# Nanobody edits against a DUF6194 domain-containing protein

Our target is a DUF6194 domain-containing protein: MKIEEIKNYLLQNFDNLQLAEAENDLFFMHKKNDKLPFATLITKDNEYDAVSNLNREGFFRLNFPVDKDTFESLFKELPTGKKLEAFMHIGIDFTKEDTLMPHPTYGSMNWVCIVNPSRKTFETLIVKHLKQSYQKIN

Our starting nanobody, numbered sequentially along its chain: QGQLVESGGGLVQPGGSLRLSCADAGDTFRINAMAWYRQAPGKERELVARIWFRNYITYADFVKGRFTISRDNAKSTLYLQMNSLKPEDTAMYYCARSDGFSADFAYWGQGTRVTVSA

Here is the predicted structure of the unmutated complex.
């Protein structure tokens, strides 16, 4: 899928979001609670987040939180780390496309990520988790 | 590791400038949400500016472009550049840090005093 398709889906299907942009990154913020984004779309590497090699034409990473039980179910076979950045160091290939993974920085806070999801993966897996996360916050 | 140390406060004339610094001894500086708050005598503590991961920034409405929040990850230091200072900016200024991505600020500095008077 192209990044614009995901951006449009989020804004059309979740009424209480507002879009913010910082350095080409897209932040989907809750209108009522601006302490944590609902989701982010990241389009480039920076000095402290470069594990996905996003400085390639058309590459992006969708990032969002899930609840603890969902995170543990998705990643049951992975070592559990409580430190921020713990998942960065256990051998995950964060450049892999169309694969739901722990967030490299915020996985310990139940954030997940996916690089360039296919339409099938987005519609059959990602949308379900986004809707569940949205309903718990509202 | 909740030690945050503000500096750079002082006495300044209206229209002047100050740069506040906040040194963070913690090892997760670059990935935490951070903020500047202020408290004038007899008033509630109020947000001045917040910065999140990947430099998403918000300012309080009263800032009106006069202040700029920034950080230097190599030095683990948060900054507030304050320009066009007014007497109503007189307050104790506090640095705040979250414990993770959320802007739920758990750690606070001792503050640095800013006085704007003729």
């Amino acid at each position: 899928m192209k990044i614009e398709e995901i951006k449009n889906y989020l804004l059309q299907n979740f009424d209480n979001l507002q879009l913010a942009e910082a350095e080409n990154d897209l932040f989907f913020m809750h209108k009522k609670n601006d302490k944590l984004p609902f989701a982010t779309l990241i389009t480039k590497d920076n000095e402290y987040d470069a594990v996905s090699n996003l400085n390639r034409e058309g590459f992006f990473r969708l990032n969002f939180p899930v609840d603890k039980d969902t995170f543990e179910s998705l990643f049951k076979e992975l070592p559990t780390g409580k430190k921020l950045e713990a998942f960065m160091h256990i051998g995950i290939d964060f450049t892999k496309e169309d694969t739901l993974m722990p967030h490299p920085t915020y996985g310990s806070m139940n954030w997940v990520c996916i690089v360039n999801p296919s339409r099938k993966t987005f519609e059959t897996l990602i949308v379900k988790h986004l809707k569940q996360s949205y309903q718990k916050i509202n | 590791q909740g030690q945050l140390v503000e500096s750079g406060g002082g006495l300044v004339q209206p229209g002047g400038s100050l740069r506040l610094s906040c040194a963070d001894a913690g090892d997760t500086f670059r990935i935490n949400a951070m903020a500047w708050y202020r408290q004038a005598p007899g008033k509630e503590r109020e947000l001045v500016a917040r910065i999140w991961f990947r430099n998403y920034i918000t300012y309080a409405d009263f800032v009106k472009g006069r202040f700029t929040i920034s950080r230097d990850n190599a030095k683990s230091t948060l900054y507030l550049q304050m320009n066009s200072l007014k007497p109503e900016d007189t307050a104790m200024y506090y640095c705040a840090r979250s414990d993770g991505f959320s802007a739920d600020f758990a750690y606070w500095g001792q503050g640095t005093r800013v006085t704007v008077s003729a």

All the structures and binding effects we discuss are computed predictions, not measurements.

## R30Y+I31Y

Relative to the start, R30Y+I31Y makes the nanobody a far better predicted binder. Both edits sit in CDR1. Position 30 stays against target Y48, trading a salt bridge with target E85 for a hydrogen bond to target N46.

At 31, tyrosine keeps isoleucine's backbone hydrogen bond to target Y106. It leaves target L84, adds packing against target Y48 and Y106, and hydrogen-bonds to target E85 and the Y48 backbone. A ring with a polar tip plausibly suits these aromatic and acidic loops, though we cannot yet separate the edits. Both carry forward into the parent, our best design so far.

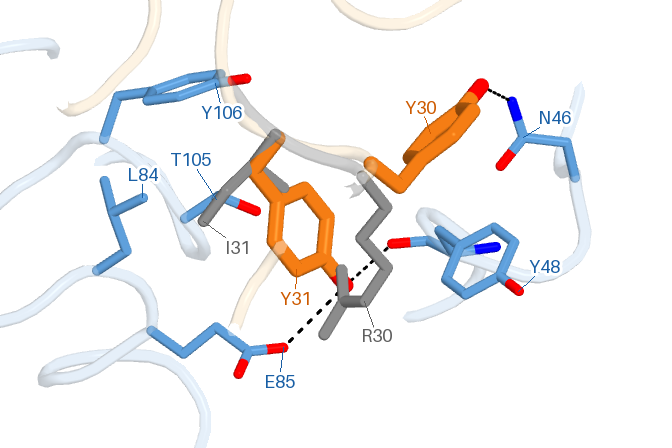
R30Y+I31Y near target N46, Y48, E85 and Y106, with old side chains gray, new ones orange and target residues blue. Here and below, any dashes link polar atoms that lie close in one sampled model; the text counts only contacts that most of the models share.

## Y31I+Y56M

With Y31I+Y56M, predicted affinity falls far below the parent's. Isoleucine cannot make the tyrosine's side-chain hydrogen bonds to target Y48 and E85. In CDR2, methionine 56 still meets target A20, F27 and M29 but loses A22, and binder T28 leaves target L84. Either edit could be responsible, and we keep neither.

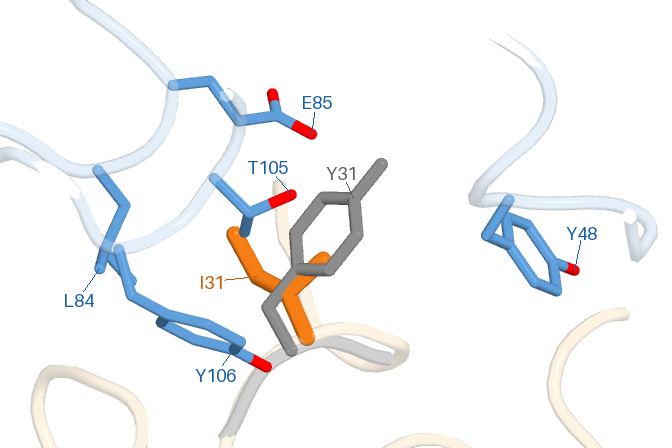
Y31I beside target Y48, L84, E85, T105 and Y106.

## Y56L

Y56L is likely a wash. Tyrosine covers A20, A22, F27 and M29 on the target's strands, while leucine reaches only A22 and F27. Apparently this nonpolar patch does not require an aromatic partner. The parent stays.

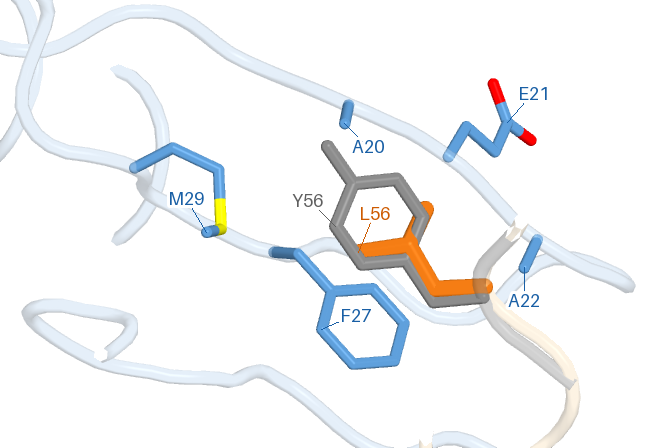
Y56L beside target A20, A22, F27 and M29.

## N32Y

After N32Y, the modelled interface is plausibly less stable. This CDR1 asparagine only grazes target L84, and tyrosine finds no lasting partner. The contacts do not explain the loss, and we keep N32.

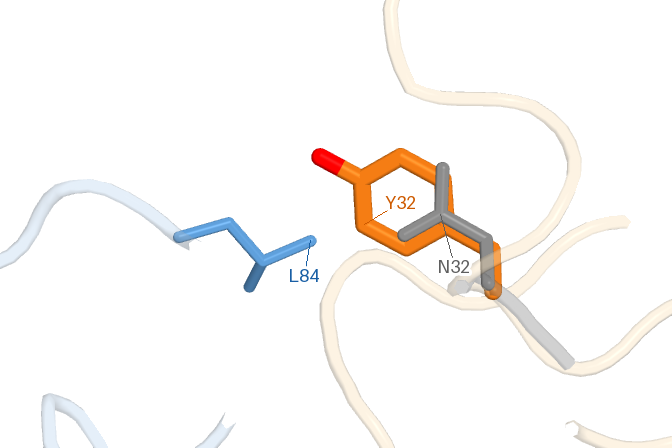
N32Y beside target L84.

## W52Y+A103Q

Relative to the parent, W52Y+A103Q makes a far poorer predicted binder. In the parent, W52 in CDR2 brushes target D34 and K35, while A103 in CDR3 rests against K35, hydrogen-bonded backbone to backbone. The variant cannot be placed reliably on the target, so we cannot say which contacts change or which edit matters. Both are dropped.

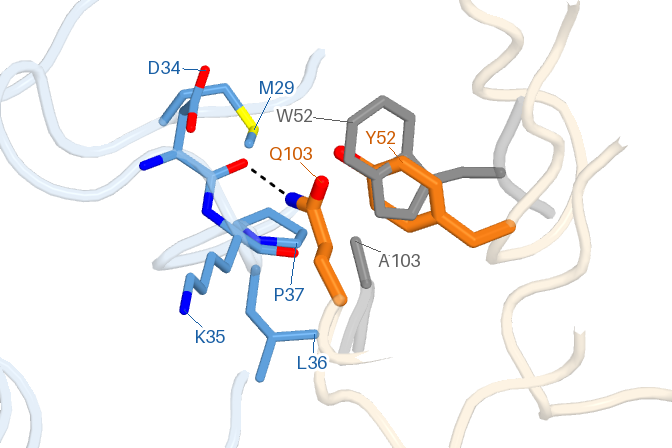
W52Y+A103Q near target M29, D34, K35, L36 and P37.

## F101P

With F101P, predicted affinity rises above the parent's. This CDR3 phenylalanine contacts target L36, P37, Y106, M109 and W111, and proline retains only L36 and Y106. But look at binder F53: it leaves target D49 and gains target F27, P37 and T40. Perhaps the compact proline makes room for that ring, or stiffens CDR3 in a useful shape. F101P joins the parent.

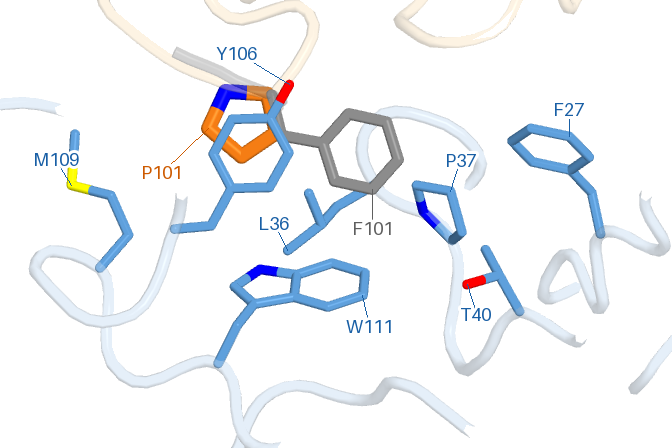
F101P among target L36, P37, Y106, M109 and W111.

## Y31I+A103M

Y31I+A103M is likely a large setback. Methionine 103 preserves alanine's contacts with target K35, whereas position 31 again loses its hydrogen bonds to target Y48 and E85. Binder Y30 and W52 also lose hydrogen bonds, to target N46 and K35 respectively. Y31I has now appeared in both this loss and an earlier one, which makes it a suspect, though never in isolation. The parent stays.

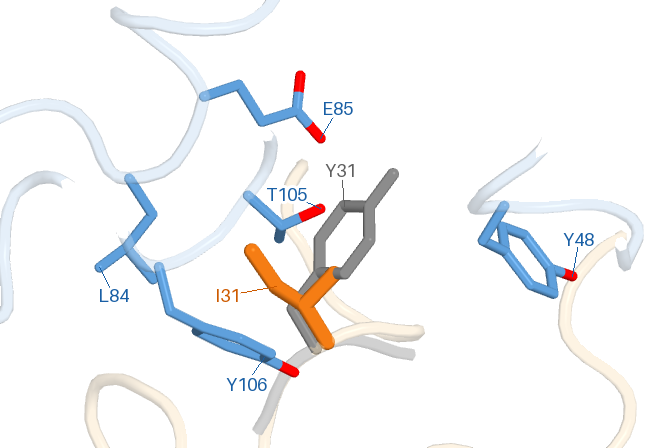
Y31I with target Y48, L84, E85, T105 and Y106.

## Y30R

After Y30R, the modelled interface is plausibly as stable as before. Arginine gives up the hydrogen bond to target N46, restores the salt bridge with target E85 and still lies against target Y48. This even trade suggests that I31Y supplied most of our first gain. We keep Y30.

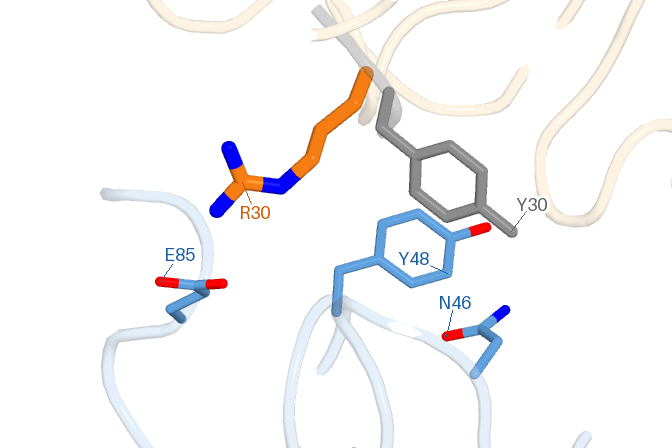
Y30R beside target N46, Y48 and E85.

## N32R+D99Y

Compared with the parent, N32R+D99Y gives a poorer predicted binder. Arginine 32, like asparagine, only skims target L84. In CDR3, tyrosine 99 turns a glancing contact with target M109 into packing and hydrogen-bonds to the backbone of target K82, while binder T28 loses target L84. Added contacts need not add up to a better design, and neither edit is kept.

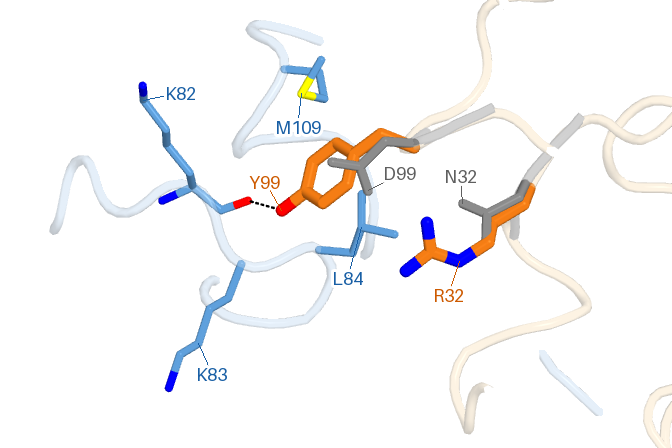
N32R+D99Y near target K82, K83, L84 and M109.

## Y30L+R54K

With Y30L+R54K, predicted affinity drops far below the parent's. In the parent, R54 in CDR2 forms salt bridges with target D25 and D49 and a hydrogen bond to the backbone of target K44. Lysine keeps the charge but lacks arginine's broad, forked tip, and leucine 30 has no hydroxyl for target N46. These are only possible reasons, because the variant has no trustworthy bound structure. The parent stays.

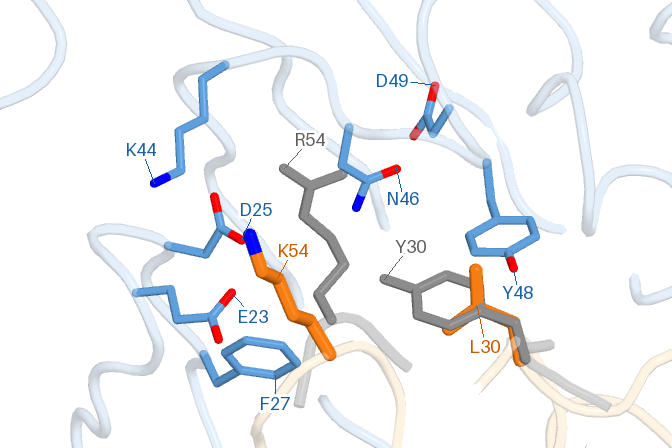
Y30L+R54K laid onto the parent's pose, near target D25, K44, N46, Y48 and D49.

## Y56L+S98G

Y56L+S98G is likely an improvement. Leucine 56 gives up target A20 but holds A22, F27 and M29, and binder W52 now reaches target M29 too. Position 98 in CDR3 has no persistent target contact as serine or glycine, and binder S102 leaves target L36. Since Y56L alone was neutral in an earlier parent, glycine may help by letting the loop adjust, or the edits may cooperate. Both carry forward.

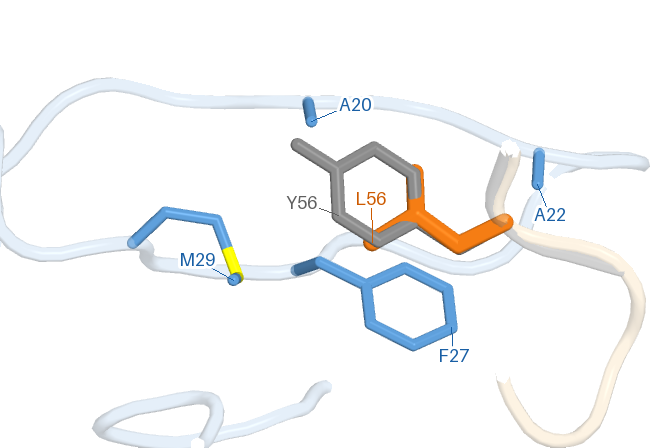
Y56L with target A20, A22, F27 and M29.

## R54V+A103Y

After R54V+A103Y, the modelled interface is plausibly far less stable. Short, uncharged valine loses all of arginine's contacts, including the salt bridges with target D25 and D49. Tyrosine 103 keeps alanine's hold on target K35, although binder W52 loses its hydrogen bond there. The contacts point toward position 54 without clearing A103Y, and we keep neither.

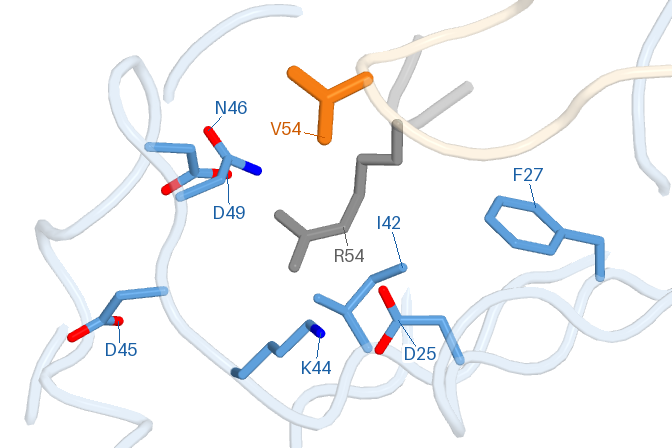
R54V near target D25, I42, K44 and D49.

## R50H+L56V

Relative to the parent, R50H+L56V makes a much poorer predicted binder. In CDR2, arginine 50 forms a salt bridge with target D34, which the shorter, mostly neutral histidine hardly reaches. Valine 56 exchanges target M29 for A20, and binder W52 and N55 lose their hydrogen bonds to target K35 and E23. The missing charge pair may matter, but so may the repacking. The parent stays.

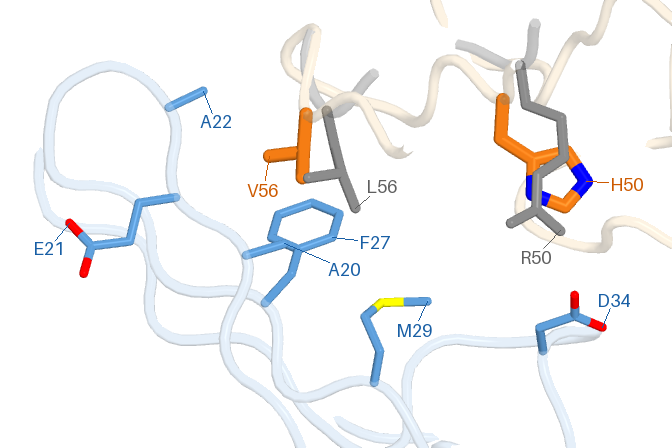
R50H+L56V near target A20, A22, F27, M29 and D34.

## Y30M+P101M

With Y30M+P101M, predicted affinity decreases from the parent's. Methionine 30 stays against target Y48 without the hydrogen bond to target N46, and methionine 101 adds target P37. Meanwhile binder F53 leaves target T40, and binder Y31 and W52 lose hydrogen bonds to the target backbone. This fits the idea that proline helps other residues settle, without isolating it. Neither edit is kept.

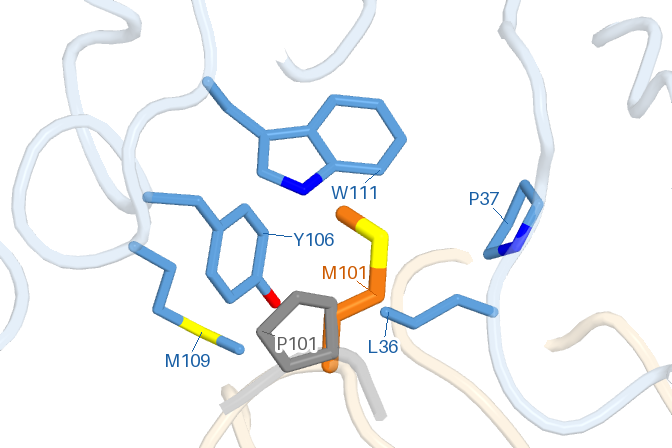
P101M among target L36, P37, Y106, M109 and W111.

## R54M

R54M is likely a large setback. The salt bridges with target D25 and D49 disappear and the nanobody shifts, placing methionine among target F27, Y106, W111 and their neighbors. Binder Y30 loses target N46 and Y48, and binder Y31 loses its hydrogen bond to target Y48. With only this edit made, we can infer that arginine helps anchor the binding orientation. We keep R54.

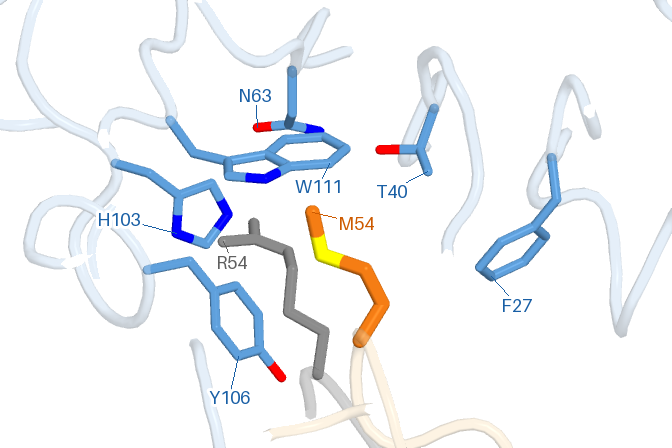
R54M with the old binder laid onto the new pose, near target F27, T40, N63, H103, Y106 and W111.

## What this target wants

The best design comes from the Y56L+S98G step. It carries R30Y+I31Y+Y56L+S98G+F101P, has a confidently modelled interface and is predicted to bind far better than the start.

Its sequence is: QGQLVESGGGLVQPGGSLRLSCADAGDTFYYNAMAWYRQAPGKERELVARIWFRNLITYADFVKGRFTISRDNAKSTLYLQMNSLKPEDTAMYYCARGDGPSADFAYWGQGTRVTVSA

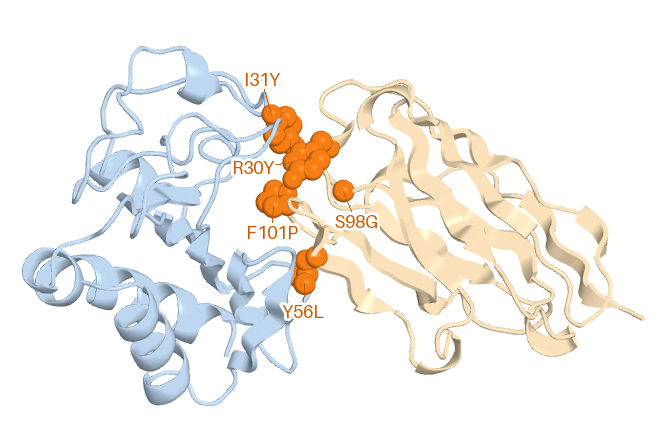
The final complex, with the target pale blue, the binder pale orange and side chains that differ from the start as orange spheres.

The predictions favor arginine at binder position 54, bridging target D25 and D49. Less directly, they favor tyrosine at 31, packing and hydrogen-bonding among target Y48, E85 and Y106, and arginine at 50, facing target D34. At 101 they prefer proline to phenylalanine, with binder F53 lying against nearby nonpolar surface. Binder W52, A103 and D104 hold target K35 through hydrogen bonds to its backbone and a salt bridge.

There is more freedom at binder position 30, where tyrosine or arginine serves, and at 56, where tyrosine or leucine covers the target's strands, with leucine faring best alongside glycine 98. The predictions argue against replacing R54 and against bulky residues at 32, and they suggest caution with edits that remove the polar contacts of binder Y31, R50 or W52.